A binder for this site must cover a largely helical surface where small nonpolar patches lie among charged and amide side chains, so it has to pack closely while giving the polar groups it buries a partner. The target is an ATP-cone domain-containing protein from Candidatus Methanofastidiosa, and the binder is a nanobody.

Target sequence: MTDVIKRDGRRERFDEEKLKASILAAAREAGVMSKRGVEDLIENVSATVIAFSRGKKEVETKTLKDMILTDLDRVEKRISEAWREFDRTKQ

Starting nanobody: QVQLVESGGGLVQAGGSLRLSCAASGFTLRKRAVAWFRRAPGKEREFVAAINELTGRAFYTDSVKGRFTISRDHAKNTVSLQMNSLRPEDTAVYYCATTKKGSTGFYWGQGTRVTVSA

All structures and effects come from comparing computed models of the complex, not from measurement. Residues are numbered sequentially along each chain, without an antibody numbering scheme. Each step is made from and compared with the working design, the best variant so far.

In step 1, Phe106Tyr in CDR3 weakens the modelled interaction. The phenylalanine rests against target Ile50, Ala51 and Arg54, a mostly nonpolar patch where an added hydroxyl may be hard to accommodate. The variant cannot be placed reliably on the target and is set aside.

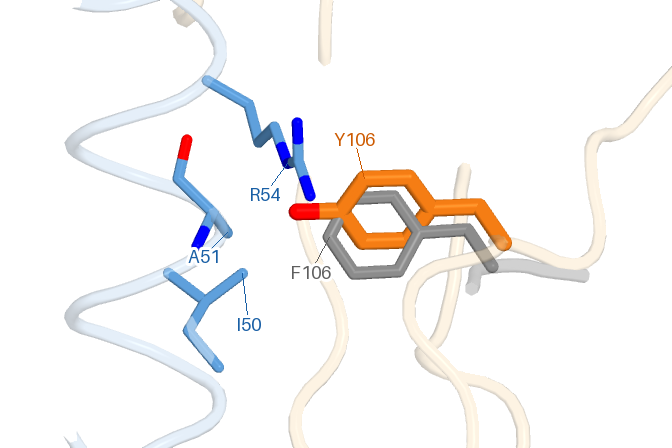
Phe106Tyr, with the old side chain in gray, the new one in orange, and target Ile50, Ala51 and Arg54 in blue. Each close-up shows one of several predicted models, with close polar atoms joined by dashes; the text counts only contacts that most of the models share.

Step 2, Gly56Asn in CDR2, leaves the modelled interaction about the same. The glycine only grazes target Arg74, and the asparagine finds no lasting partner, so glycine stays.

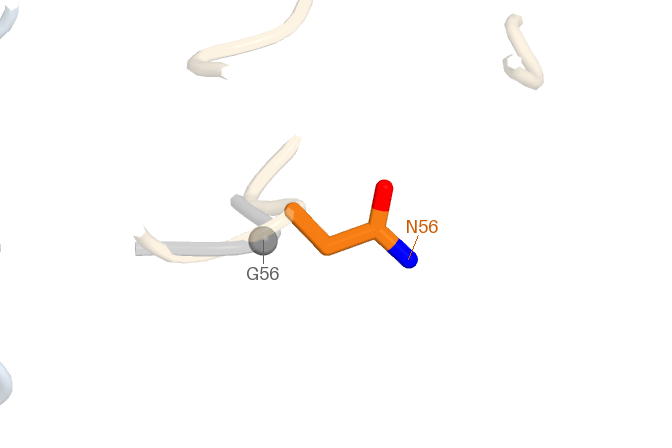
Gly56Asn, with no target residue near enough to be drawn.

With Ala33Gly/Phe106Tyr in step 3, the modelled interaction becomes much weaker. Ala33 in CDR1 ordinarily sits against target Ala47 and Thr48, and the variant has no dependable pose. The loss exceeds that of Phe106Tyr alone, suggesting that the alanine methyl supplies useful packing or steadies the loop.

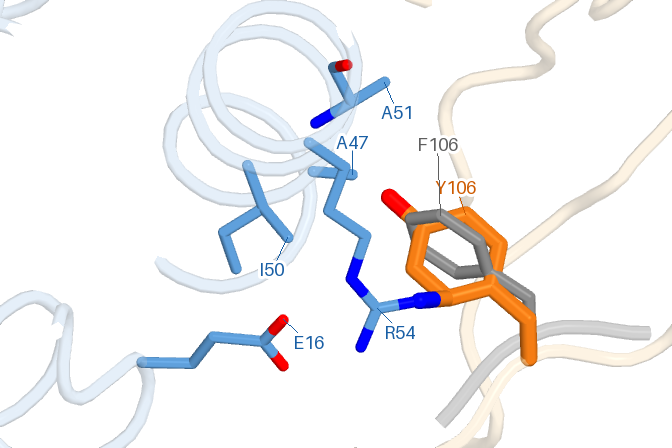
Phe106Tyr, one substitution of the pair, near target Glu16, Ala47, Ile50, Ala51 and Arg54.

Step 4 introduces Gly102Glu in CDR3, with little effect on the modelled interaction. The glycine lies just within reach of target Lys20 and Glu43. Glutamate could in principle pair with the lysine, but it makes no steady contact and is not kept.

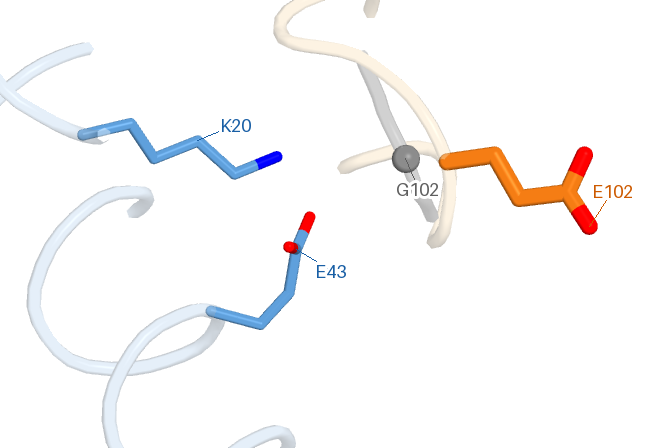
Gly102Glu beside target Lys20 and Glu43.

Ala33His/Gly102Lys, in step 5, greatly weakens the modelled interaction. No reliable complex emerges. An imidazole may be too large for the space Ala33 occupies against target Ala47 and Thr48, although this pair does not separate its effect from that of the lysine.

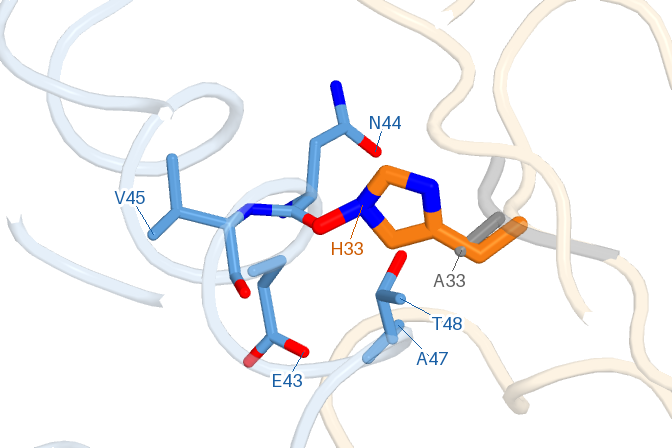
Ala33His among target Glu43, Asn44, Val45, Ala47 and Thr48.

Step 6 combines Phe59Gly/Phe106Leu, and the modelled interaction is far weaker. Two aromatic rings go at once, one in CDR2 that covers target Thr48 and Met67, and one in CDR3 that covers target Ile50, Ala51 and Arg54. Lost nonpolar packing is a plausible cause, but the new arrangement is too uncertain to inspect.

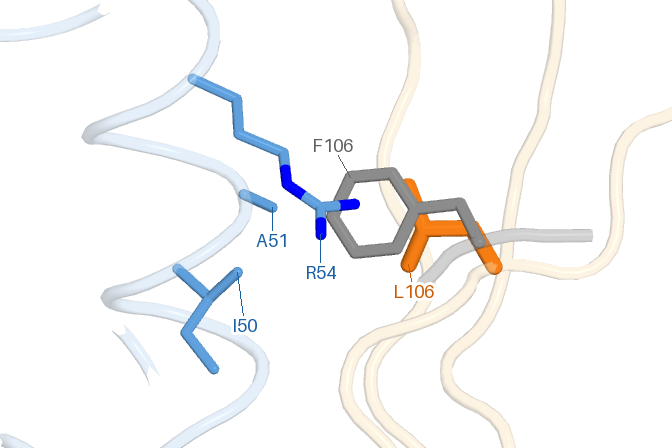
Phe106Leu, one substitution of the pair, with target Ile50, Ala51 and Arg54.

After Gly102Arg in step 7, the modelled interaction is essentially unchanged. The arginine trades glancing contacts with target Lys20 and Glu43 for an equally faint one with target Glu39. Neither charge has helped at this apparently peripheral position, and glycine remains.

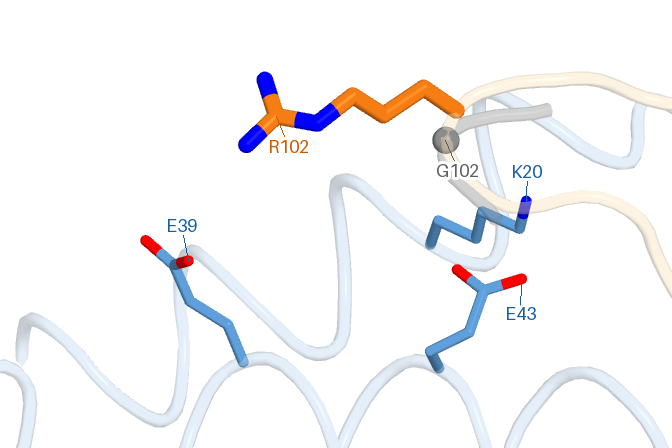
Gly102Arg with target Lys20, Glu39 and Glu43.

In step 8, Phe59His gives a modelled interaction of similar strength. Histidine preserves the ring packing on target Thr48 and Met67 and adds a hydrogen bond to target Asp71. However, binder Thr55 loses its own bond to that aspartate, and binder Leu54 leaves target Leu41. The gain and losses may cancel, and the substitution is not adopted.

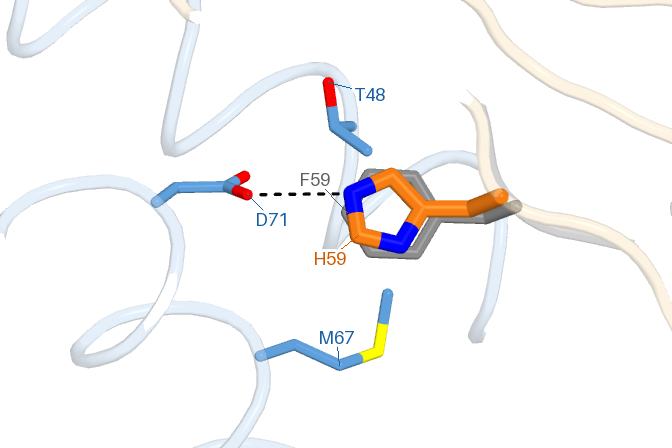
Phe59His with target Thr48, Met67 and Asp71.

Step 9, Thr55His/Ser103Glu, makes no clear difference to the modelled interaction. His55 in CDR2 still hydrogen-bonds to target Asp71, and it packs against target Arg74 in place of a backbone hydrogen bond. Glu103 in CDR3 gives up the serine's marginal contacts with target Glu17 and Lys20. Elsewhere the changes are mixed: binder Leu54 reaches target Val45, for example, while binder Thr104 loses target Glu16. Neither substitution is kept.

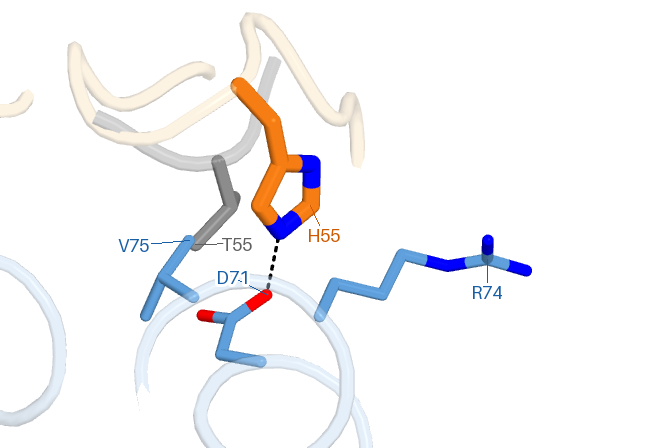
Thr55His next to target Asp71, Arg74 and Val75.

Phe106Leu on its own, in step 10, makes the modelled interaction weaker. The pose is uncertain, but the results for both leucine and tyrosine suggest that the patch at target Ile50, Ala51 and Arg54 prefers a flat, unsubstituted ring. The larger loss in step 6 implies that Phe59Gly carries a cost of its own.

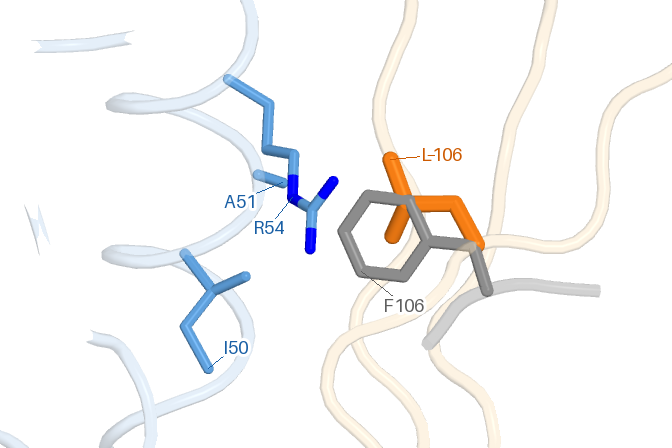
Phe106Leu facing target Ile50, Ala51 and Arg54.

Step 11 brings in Lys31Asn/Ser103Thr, and the modelled interaction holds level. Position 31 in CDR1 keeps its backbone hydrogen bond to target Asn44, a contact that need not depend on the side chain, and binder Arg32 gains one too. Binder Thr103 only brushes target Glu17, Lys20 and Glu43. The starting sequence remains the working design.

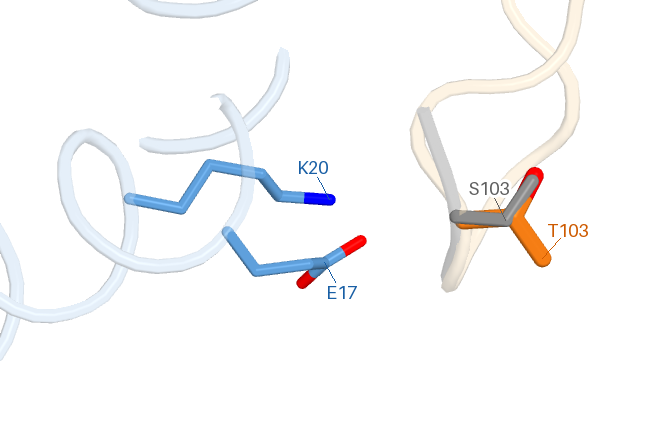
Ser103Thr near target Glu17 and Lys20.

In step 12, Asn52His in CDR2 sharply weakens the modelled interaction. The asparagine bridges two target helices by hydrogen-bonding to Asn44 and Asp71. A bulkier ring probably cannot reproduce that geometry, though the variant yields no trustworthy pose to confirm this.

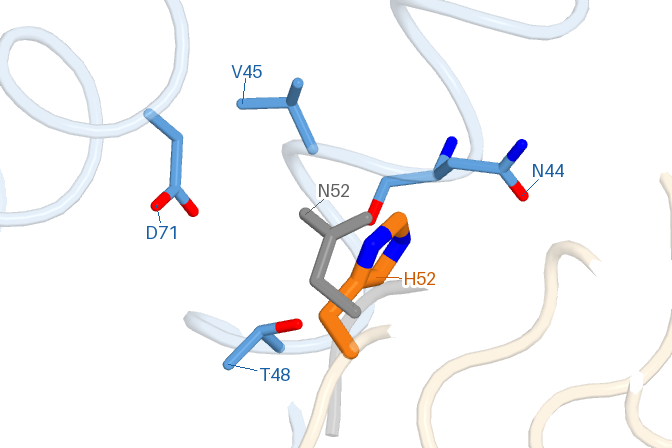
Asn52His among target Asn44, Val45, Thr48 and Asp71.

With Glu53Gly in CDR2 at step 13, the modelled interaction gets stronger. The glutamate hardly reaches target Asn44, whereas the glycine forms a backbone hydrogen bond with it. Binder Ala33 gains a similar bond while losing its packing on target Ala47. Removing the side chain may let the main chain settle around the target amide. Glu53Gly enters the working design.

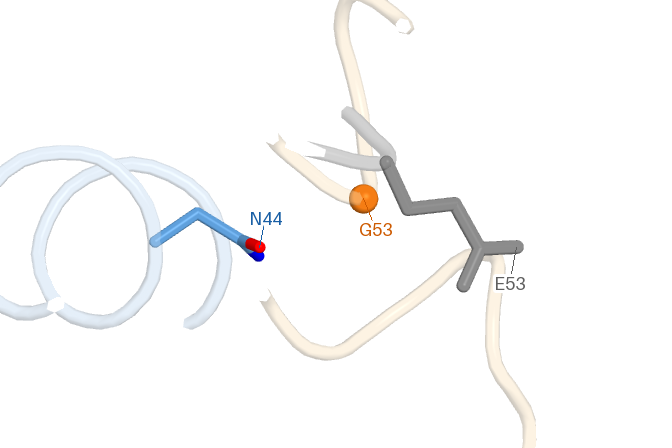
Glu53Gly beside target Asn44.

Step 14, Arg57Tyr in CDR2, yields a weaker modelled interaction. Tyrosine still lies against target Thr70 and Arg74 and removes a close approach of positive charges, but it cannot form the salt bridge to target Asp71. That ion pair seems to outweigh the repulsion, although hydrogen bonds to target Glu16, Lys20 and Asn44 also disappear elsewhere. Arginine is retained.

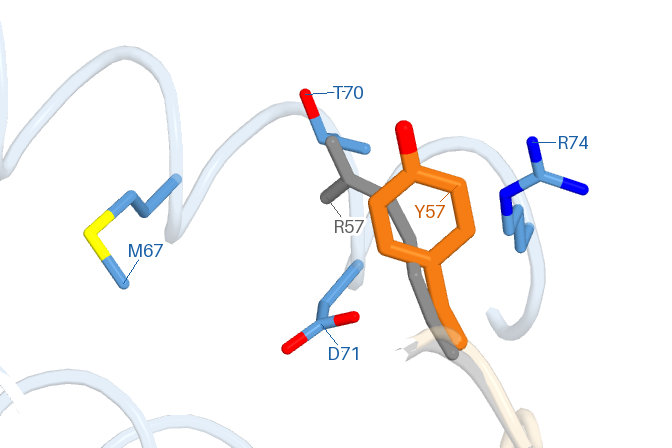
Arg57Tyr with target Met67, Thr70, Asp71 and Arg74.

Ala58Leu in CDR2, at step 15, scarcely alters the modelled interaction. Neither side chain engages the target consistently. A salt bridge that binder Lys31 now makes with target Asp40 is lost without evident penalty, and alanine stays.

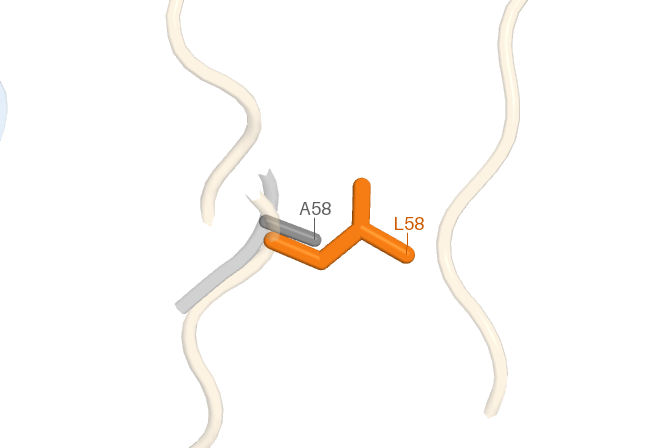
Ala58Leu, with no target residue close enough to appear.

In step 16, Leu54Ile in CDR2 makes the modelled interaction much stronger. Leucine in the working design touches target Asp40 and Leu41, and isoleucine holds both while adding target Asn44 and Val75. Since the two are isomers, the gain probably reflects shape, with branching nearer the backbone fitting better between the helices. The salt bridge from binder Lys31 is again lost. Leu54Ile is carried forward.

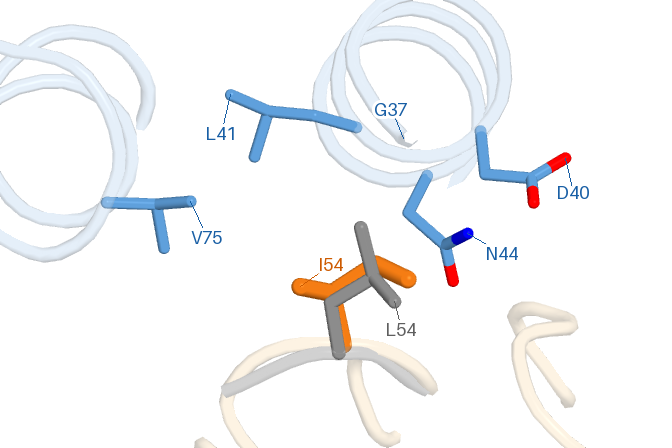
Leu54Ile among target Asp40, Leu41, Asn44 and Val75.

Step 17 places Thr99His/Ser103Thr in CDR3 and strengthens the modelled interaction. His99 packs against target Ala47, which the threonine only skimmed, and Thr103 keeps the backbone hydrogen bond that the serine now makes to target Lys20. Binder Lys101 gains a salt bridge to target Asp40 and packing on target Glu43, while binder Arg57 closes on target Asp71. The new ring contact may matter, but neither substitution is tested alone. Both join the working design.

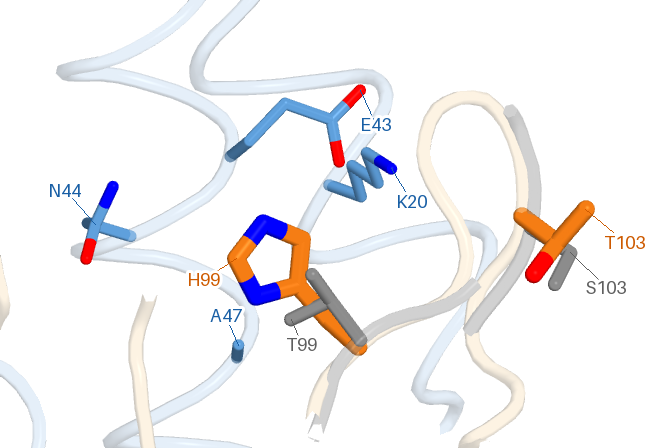
Thr99His/Ser103Thr with target Lys20, Glu43, Asn44 and Ala47.

Following His99Met/Lys101Arg in step 18, the modelled interaction stays much as it was. Methionine spreads over target Ser46, Ala47 and Ile50, and arginine pairs with target Glu39 as well as Asp40. These gains may be offset by lost packing of binder Arg57 on target Asp71 and of binder Phe106 on target Ala47. The pair is not adopted.

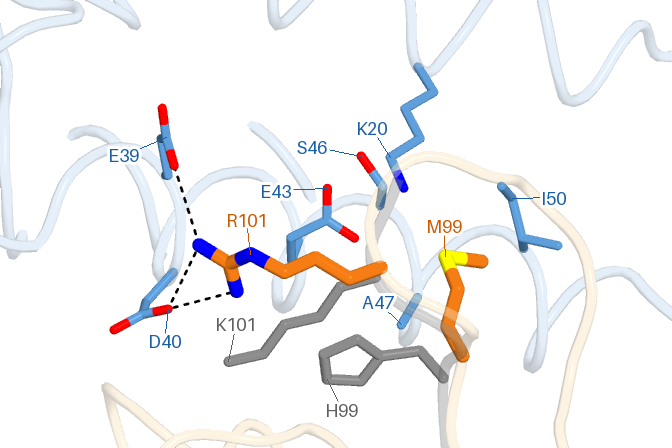
His99Met/Lys101Arg with target Glu39, Asp40, Glu43, Ser46, Ala47 and Ile50.

Thr55Arg/Thr104Tyr, in step 19, leaves the modelled interaction far weaker. Arg55 loses the threonine's hydrogen bond and packing with target Asp71 and merely grazes target Arg74 and Val75. Tyr104 in CDR3 keeps a backbone hydrogen bond to target Arg54, but it loses the hydrogen bond to target Glu17 and exchanges target Ile50 for Lys20. Either large side chain could be responsible, and both threonines remain.

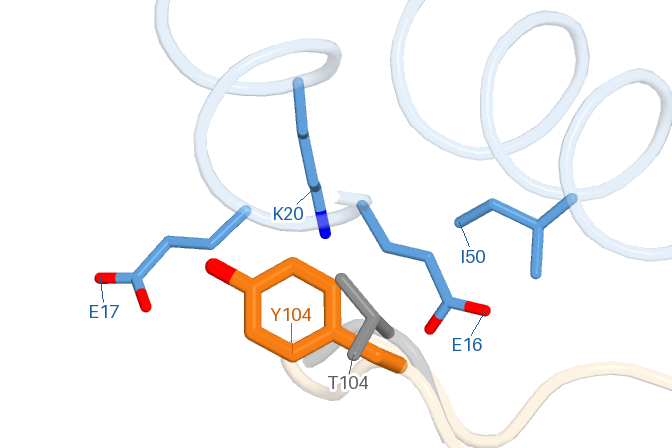
Thr104Tyr near target Glu16, Glu17, Lys20 and Ile50.

The highest-ranked design carries Glu53Gly/Leu54Ile/Thr99His/Ser103Thr, and its modelled interaction is much stronger than that of the starting nanobody, with a confidently predicted interface.

Final nanobody: QVQLVESGGGLVQAGGSLRLSCAASGFTLRKRAVAWFRRAPGKEREFVAAINGITGRAFYTDSVKGRFTISRDHAKNTVSLQMNSLRPEDTAVYYCATHKKGTTGFYWGQGTRVTVSA

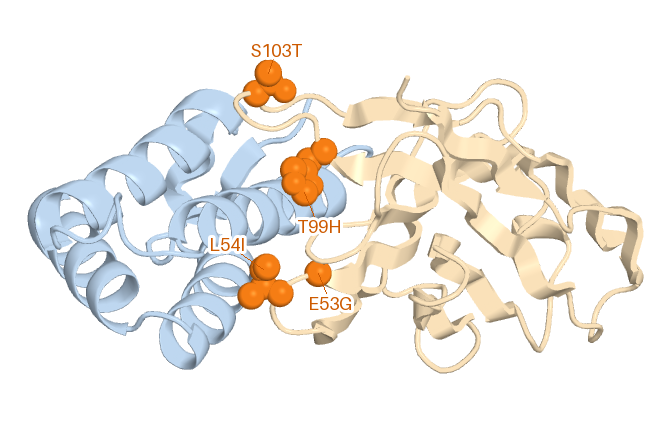
The whole final complex, with the target in pale blue, the binder in pale orange and the side chains that differ from the start as orange spheres.

Against this target, the predictions favor a closely fitted CDR2 built around target Asn44 and Asp71. Binder positions 31, 33 and 53 meet the asparagine through backbone hydrogen bonds, with alanine preferred at 33 and glycine at 53. Binder Asn52, Thr55 and Arg57 offer the aspartate an amide, a hydroxyl and a positive charge, and a β-branched isoleucine at 54 spans target Leu41 and Val75.

Around this core, the models favor a ring at binder position 59, either phenylalanine or histidine, and phenylalanine at 106, which joins framework Phe37 and Phe47 around target Ala51. In CDR3, the favored combination is His99, Lys101, Thr103 and Thr104, although methionine at 99 with arginine at 101 does about as well, likewise covering target Ala47 and pairing with target Asp40.

The predictions argue against histidine at binder position 52, tyrosine at 57, and tyrosine or leucine at 106. On the evidence of paired substitutions, they also disfavor shrinking or enlarging Ala33, removing the ring at 59, and placing bulky residues at 55 and 104 together. The substitutions tried at binder positions 56, 58 and 102 scarcely engage the target and bring no predicted benefit.